User: The target is a bacterial DUF433 domain-containing protein: MKTYSEVITISPEIMHGTPVFSGTRVPIQTAIDYFKGGETIDDFLEGFPSVTKEQVLQLLDLLVTNLPVFAA
The starting antibody Fv, numbered sequentially along each chain, is: VH: QVQLQESGPGLVKPSQTLSLTCTVSGYSITRMFYWNWIRQHPGKGLEWIGYIYSDGSTDYNPSLKSRVTISRDTSKNQFSLKLSSVTAADTAVYYCARGGYDSFYWGQGTLVTVSS VL: DVVMTQSPLSLPVTLGQPASISCRSSQSLQDEGVPAFLEWFQQRPGQSPRLLIYGGSNRFSGVPDRFSGSGSGTDFTLKISRVEAEDVGVYYCYQDYSTVGTFGQGTKLEIK

Predicted structure:
Amino acid sequence: MKTYSEVITISPEIMHGTPVFSGTRVPIQTAIDYFKGGETIDDFLEGFPSVTKEQVLQLLDLLVTNLPVFAA
Amino acid sequence: QVQLQESGPGLVKPSQTLSLTCTVSGYSITRMFYWNWIRQHPGKGLEWIGYIYSDGSTDYNPSLKSRVTISRDTSKNQFSLKLSSVTAADTAVYYCARGGYDSFYWGQGTLVTVSS
Amino acid sequence: DVVMTQSPLSLPVTLGQPASISCRSSQSLQDEGVPAFLEWFQQRPGQSPRLLIYGGSNRFSGVPDRFSGSGSGTDFTLKISRVEAEDVGVYYCYQDYSTVGTFGQGTKLEIK
């Protein structure tokens, strides 16, 4: 399982605390806004080539992996 | 692929308002990216004028801020520059451009001459 | 305001030889572990500029691999490993680390 820090970089000393894809200056929020607007992963990657498809897929995997389990 | 095309009058009289429009195709100006205006005076380098971001917010070059307005018409996928109170010093080639973290695409440029 | 200083301002180069252009900023353009907010543009005679390098060292799509960018912090370099006739033009560094973008003065590359 990929760790949070291998996919996302967050630090108050880095882009004023804005979370970015690790190794890039591209905010995570930029990707989230893109997808919420109905655009595809491939369209995002075309506009932000410093981000890899693997990083986007790993980001989505982290969301699923960290979903809370709801007890009945 | 995104394409940008500047349009507007090539000749503007002193004290008038310079008004240019950038027509964008291949990408919606409301999605992402910074929609810039940049100019180049004859025989000189490039000067950033300002941008309108995809959410409609703007930032301007402080040296020009009092005279600049950048706006958009999202229904036409266009963004525009207004520069008030022009003088001969505003004669330049004006470019629109889409700026991003990992990309930058320029229009063809349009010459605006400020002359009586 | 971030001041961008290029050197040289004029660069005559023999065809097939390397070329190197320096860009220095008045403040750091880079947070540790994040690519710099530094771009290189090429403007061929009579054309609009085009992006060559983004993030200090990343080659933009369609840019030949003879172009490379390096540097960090306040010092950046654009290199052309073997200059070709089509490389004639003016090269600009650009920062967008601050909310106000600024360009270097430009470096005019000519074949000698």

Expert: Every structure and change in binding here is predicted, not measured.

User: What happens with heavy Arg31 to Ser and light Gly55 to Tyr?

Expert: Predicted binding is much weaker, and no reliable complex emerges. Heavy Arg31, in CDR-H1, forms a salt bridge with target Glu39 that serine cannot make. Light Gly55, in CDR-L2, only grazes target Arg25, and a ring may crowd that spot.

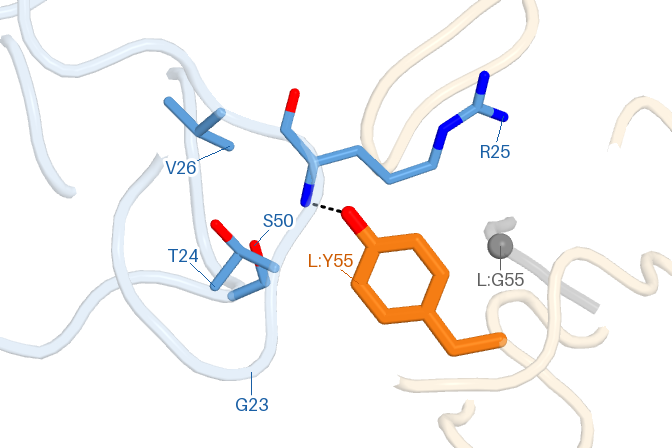
Light Gly55 to Tyr near target Arg25, with the old side chain gray, the new one orange and target residues blue. Dashes in these pictures mark polar contacts in a single prediction; the discussion ignores those that don't recur across predictions.

User: What about heavy Ser54 to Tyr and light Asp31 to Tyr?

Expert: The modelled interaction gets stronger, making this the current lead. In CDR-H2, heavy Tyr54 hydrogen-bonds to target Asp33, where serine had no steady contact. In CDR-L1, light Tyr31 gives up a hydrogen bond to target Met15's backbone but rests against both Ile14 and Met15, greasy partners for a ring. Either swap could be responsible.

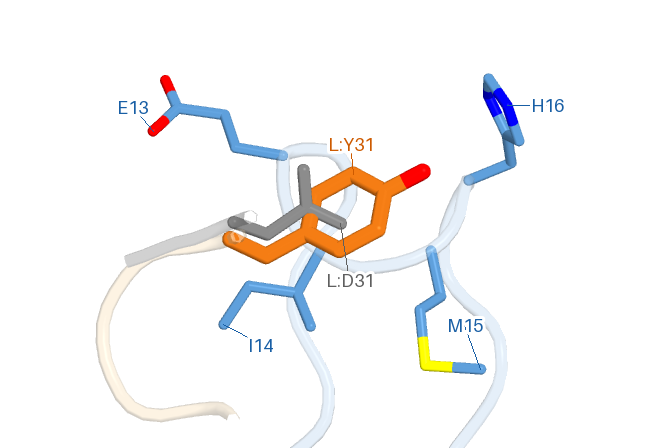
Light Asp31 to Tyr beside target Ile14 and Met15.

User: And heavy Phe33 to Tyr with heavy Asp102 to Glu?

Expert: This variant is far inferior by the score. Heavy residue 33 still meets target Phe48, and Glu102, in CDR-H3, keeps aspartate's hydrogen bonds to target Ser50 while also reaching Val26. Heavy Tyr27 loses its hydrogen bond to target Tyr34, but the contacts hardly explain so large a drop.

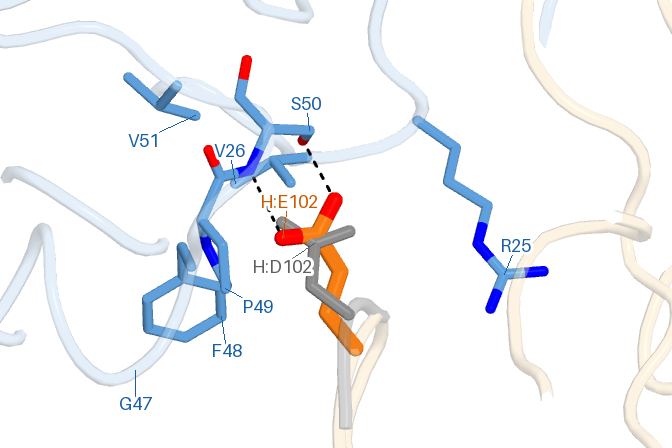
Heavy Asp102 to Glu near target Val26, Phe48 and Ser50.

User: How do light Gly33 to Ser and light Tyr54 to Ser fare?

Expert: They are predicted to weaken binding greatly. Both positions, in CDR-L1 and the framework respectively, only brush the target, yet the pose shifts. Heavy Arg31 switches from target Glu39 to Asp33, and heavy Tyr27 from target Tyr34 to Asp33. These marginal residues may help position the antibody.

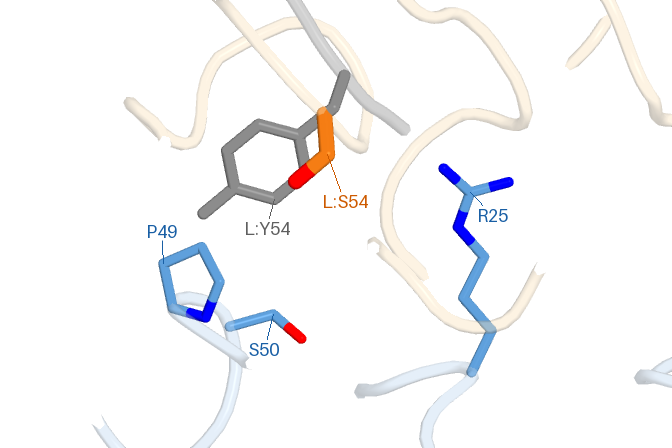
Light Tyr54 to Ser near target Arg25, Pro49 and Ser50.

User: What comes of heavy Met32 to Ser and heavy Tyr101 to Glu?

Expert: Predicted binding is stronger, and this becomes the current lead. Heavy Ser32 keeps only target Tyr34 from methionine's contacts with Thr30, Tyr34 and Phe48. Heavy Glu101 retains the backbone hydrogen bond to target Arg25 and lies along Arg25, Val26 and Pro27, where tyrosine packed against just Pro27. Its negative charge may suit the arginine, though no salt bridge appears and neither swap is isolated.

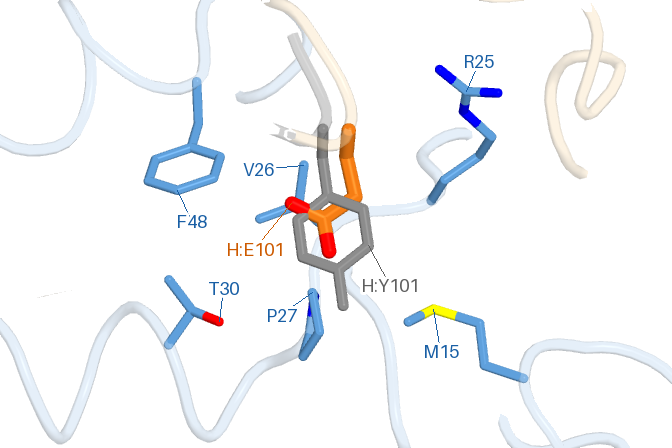
Heavy Tyr101 to Glu beside target Arg25, Val26 and Pro27.

User: Suppose heavy Glu101 to Tyr comes with heavy Asp102 to Glu?

Expert: The modelled interaction gets much weaker, with no dependable pose. The swaps alter neighbours that hold target Arg25 and Ser50. Both variants with heavy Glu102 fare badly, suggesting that the shorter aspartate fits better.

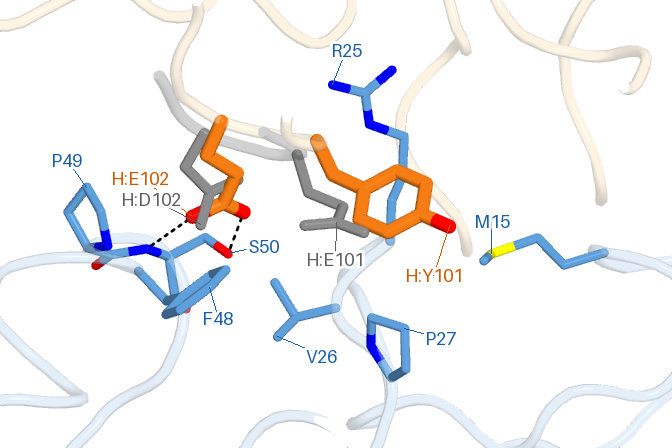
Heavy Glu101 to Tyr and Asp102 to Glu near target Arg25, Phe48 and Ser50.

User: What about heavy Tyr54 to Asn and light Tyr31 to Arg?

Expert: Predicted binding is far weaker, and the placement is uncertain. Asparagine may be too short to reach target Asp33 as tyrosine does. Light Tyr31 only skims target Glu13 in the current lead, and offering that acid an arginine does not rescue the pair.

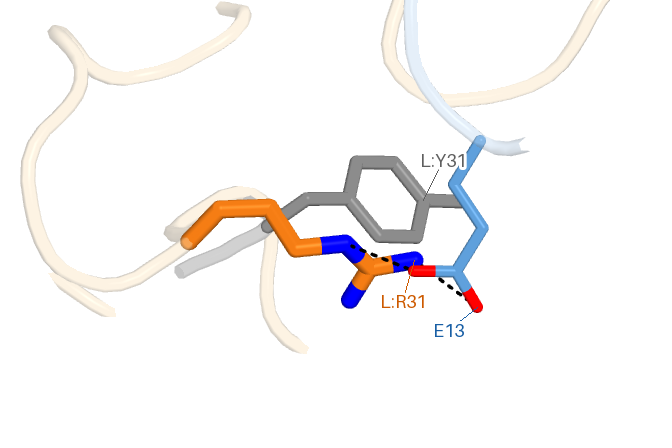
Light Tyr31 to Arg near target Glu13.

User: And heavy Glu101 to Lys with light Ala36 to Ile?

Expert: The pair is predicted to weaken binding sharply, leaving no trustworthy pose. Both original residues make backbone hydrogen bonds with target Arg25. Lysine may repel that arginine, while bulky isoleucine may crowd it.

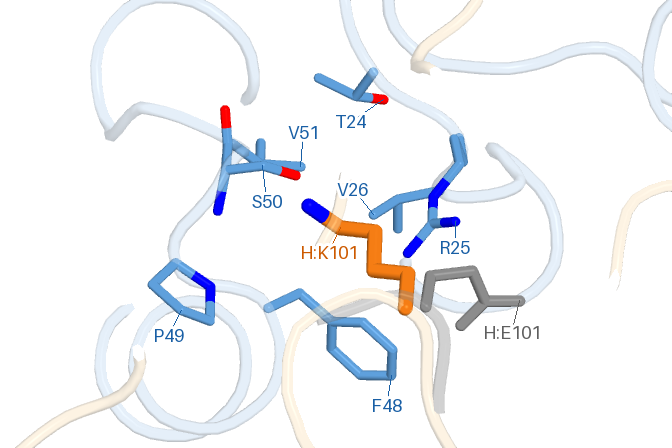
Heavy Glu101 to Lys, overlaid on the earlier pose, near target Arg25 and Val26.

User: Take heavy Ser32 to Lys, Phe33 to Ile and Asp102 to Gln, plus light Phe37 to Tyr.

Expert: By the score this is far inferior, and no convincing complex forms. In the current lead, the heavy residues touch target Tyr34, Gly47 and Phe48 through Ser50, while light Phe37 lies against target Met15 and Arg25. With so much disturbed, no single cause stands out.

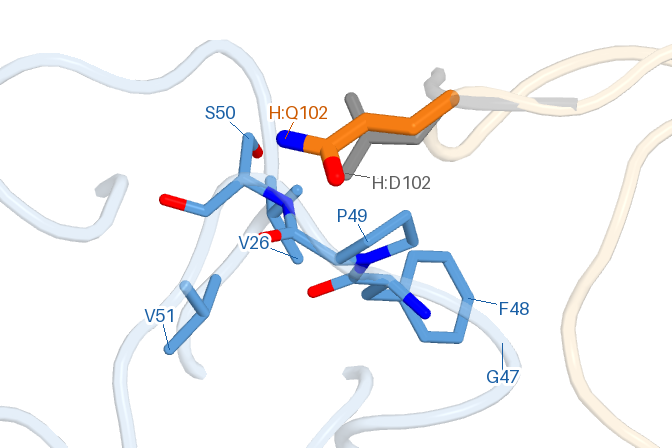
Heavy Asp102 to Gln, overlaid on the earlier pose, near target Phe48, Pro49 and Ser50.

User: What do heavy Arg31 to Gln and light Tyr54 to Asn do?

Expert: Predicted binding becomes much weaker, without a reliable pose. Neutral glutamine cannot keep the salt bridge to target Glu39, and the framework ring near target Pro49 goes too. Both positions figure in earlier setbacks, so either could matter.

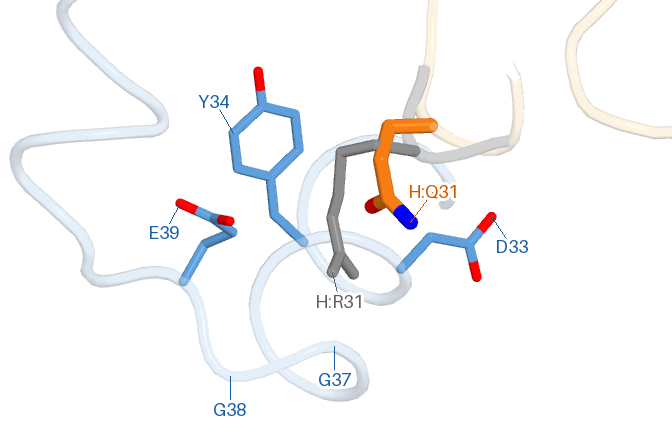
Heavy Arg31 to Gln, overlaid on the earlier pose, near target Tyr34 and Glu39.

User: How about heavy Tyr27 to Phe, Phe33 to Tyr and Ser103 to Thr, plus light Asp96 to Thr?

Expert: Together they are predicted to strengthen binding, and all carry into the current lead. Heavy Phe27 now packs against target Tyr34, while heavy Tyr33 takes over hydrogen bonding to it and still touches Phe48. Heavy Thr103 sits closer against target Gly47. The gain comes although CDR-L3 loses Asp96's salt bridge to target Arg25. Heavy Tyr33 lacked this hydrogen bond in its earlier variant, so its value probably depends on its neighbours.

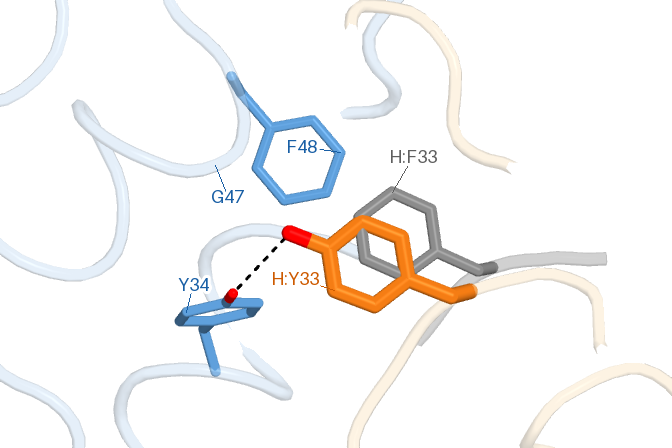
Heavy Phe33 to Tyr beside target Tyr34 and Phe48.

User: And heavy Ser32 to Arg with heavy Tyr54 to Met?

Expert: The modelled interaction gets far weaker. Heavy Arg32 reaches target Asp33 without forming a salt bridge, and methionine loses tyrosine's hydrogen bond to that acid. Heavy Tyr33 also stops packing against target Tyr34, perhaps displaced by the arginine.

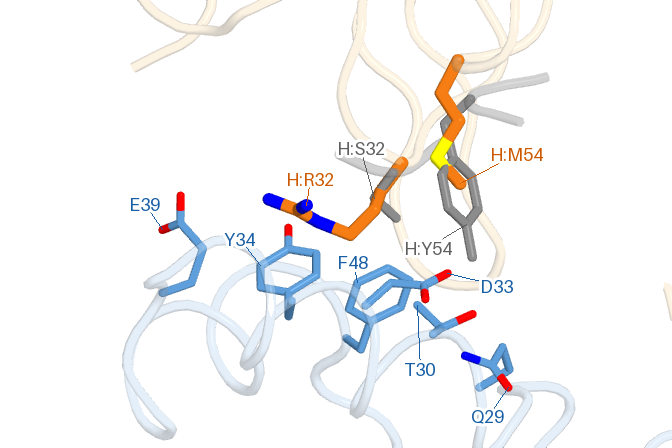
Heavy Ser32 to Arg and Tyr54 to Met near target Asp33 and Tyr34.

User: What of heavy Tyr33 to Ile with light Tyr31 to Phe, Gly33 to Ala and Val34 to Thr?

Expert: This variant is greatly inferior by the score, and its pose is unresolved. Isoleucine cannot hydrogen-bond to target Tyr34. The light swaps alter the loop covering target Glu13 through Met15, including valine's nonpolar contact with Ile14. Their separate effects are unknown.

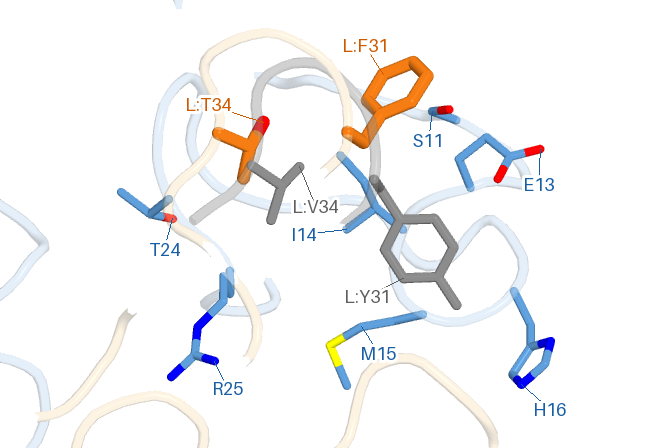
Light Tyr31 to Phe and Val34 to Thr near target Ile14, Met15 and Arg25.

User: What happens with heavy Ser32 to Thr and heavy Tyr33 to Phe?

Expert: Predicted binding is weaker. Threonine adds contact with target Phe48, but phenylalanine loses both the hydrogen bond and the packing with target Tyr34. That suggests the hydroxyl is useful, though threonine may share the blame.

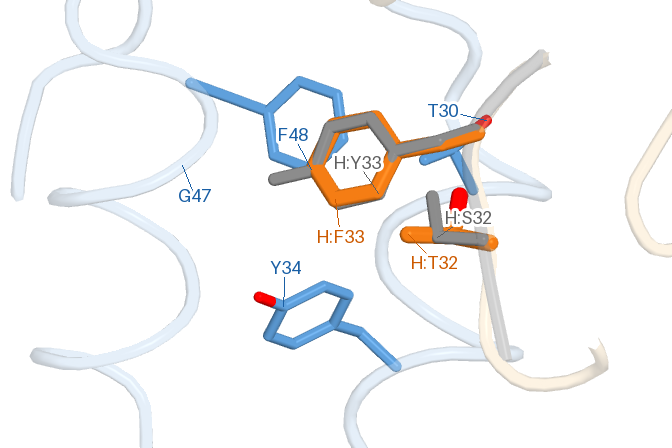
Heavy Ser32 to Thr and Tyr33 to Phe beside target Tyr34 and Phe48.

User: And heavy Ser32 to Thr with heavy Tyr54 to Arg?

Expert: These swaps are predicted to weaken binding. Threonine gains contact with target Thr30, and arginine replaces the hydrogen bond to target Asp33 with a salt bridge. The contacts don't explain the decline, though threonine is common to both of these variants.

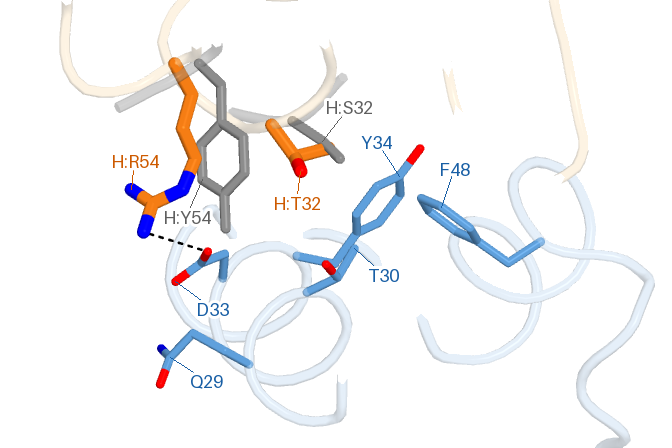
Heavy Ser32 to Thr and Tyr54 to Arg near target Thr30, Asp33 and Tyr34.

User: What about light Tyr31 to Ile and light Leu38 to Gln?

Expert: The modelled interaction gets weaker. Isoleucine keeps target Glu13 and Ile14 but misses Met15, as light Phe37 now does too. Light residue 38 stays marginal, while light Val34 moves from target Arg25 to Thr24. The larger ring probably covers this patch better.

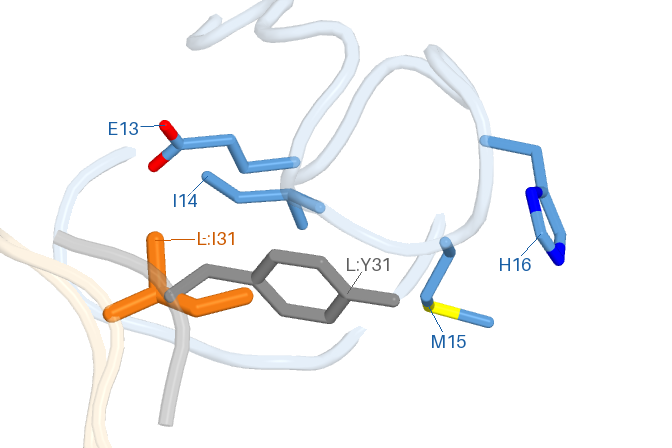
Light Tyr31 to Ile beside target Glu13, Ile14 and Met15.

User: And heavy Glu101 to Tyr with light Tyr31 to Glu?

Expert: Predicted binding is much weaker. Heavy Tyr101 adds contacts with target Met15 and Phe48 but removes a negative charge near Arg25. Light Glu31 loses target Met15 and may repel Glu13, and light Val34 again leaves target Arg25. Extra contacts alone do not ensure a gain.

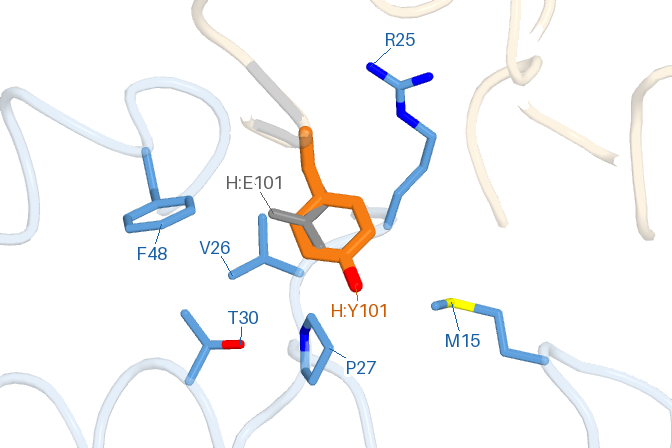
Heavy Glu101 to Tyr near target Met15, Arg25 and Phe48.

User: Which design is best overall, and what does this target want?

Expert: The best carries heavy Phe27, Ser32, Tyr33, Tyr54, Glu101 and Thr103, with light Tyr31 and Thr96. Its modelled interface is confident, and its predicted binding is far stronger than the starting design's.

Its sequence is: VH: QVQLQESGPGLVKPSQTLSLTCTVSGFSITRSYYWNWIRQHPGKGLEWIGYIYYDGSTDYNPSLKSRVTISRDTSKNQFSLKLSSVTAADTAVYYCARGGEDTFYWGQGTLVTVSS VL: DVVMTQSPLSLPVTLGQPASISCRSSQSLQYEGVPAFLEWFQQRPGQSPRLLIYGGSNRFSGVPDRFSGSGSGTDFTLKISRVEAEDVGVYYCYQTYSTVGTFGQGTKLEIK

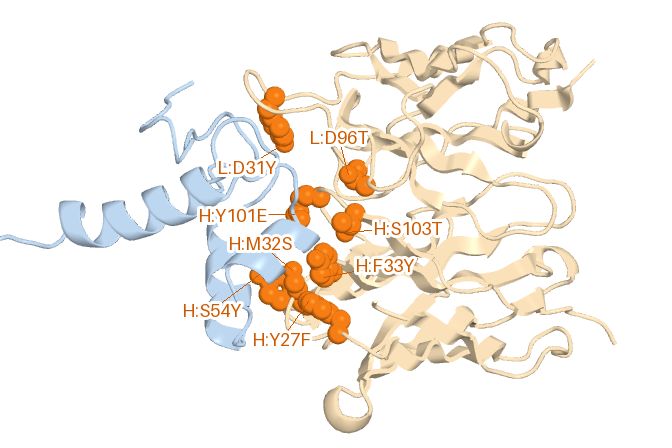
The final complex, with target pale blue, binder pale orange and changed side chains as orange spheres.

Although no swap is tested alone, the predictions favor surrounding target Arg25 with backbone hydrogen bonds from heavy Glu101 and light Ala36, plus a salt bridge from light Glu39. They favor a short acid at heavy 102 for target Ser50, arginine at heavy 31 for target Glu39, and tyrosine at heavy 54 for target Asp33. Target Tyr34 suits rings at heavy 27 and 33, the latter with a hydroxyl, and a small serine at heavy 32. Target Ile14 and Met15 suit nonpolar cover from light Tyr31, Val34 and Phe37.

They argue against positive charge or a ring at heavy 101, longer side chains at heavy 32 or 102, and shrinking light Tyr54 just because it makes little contact.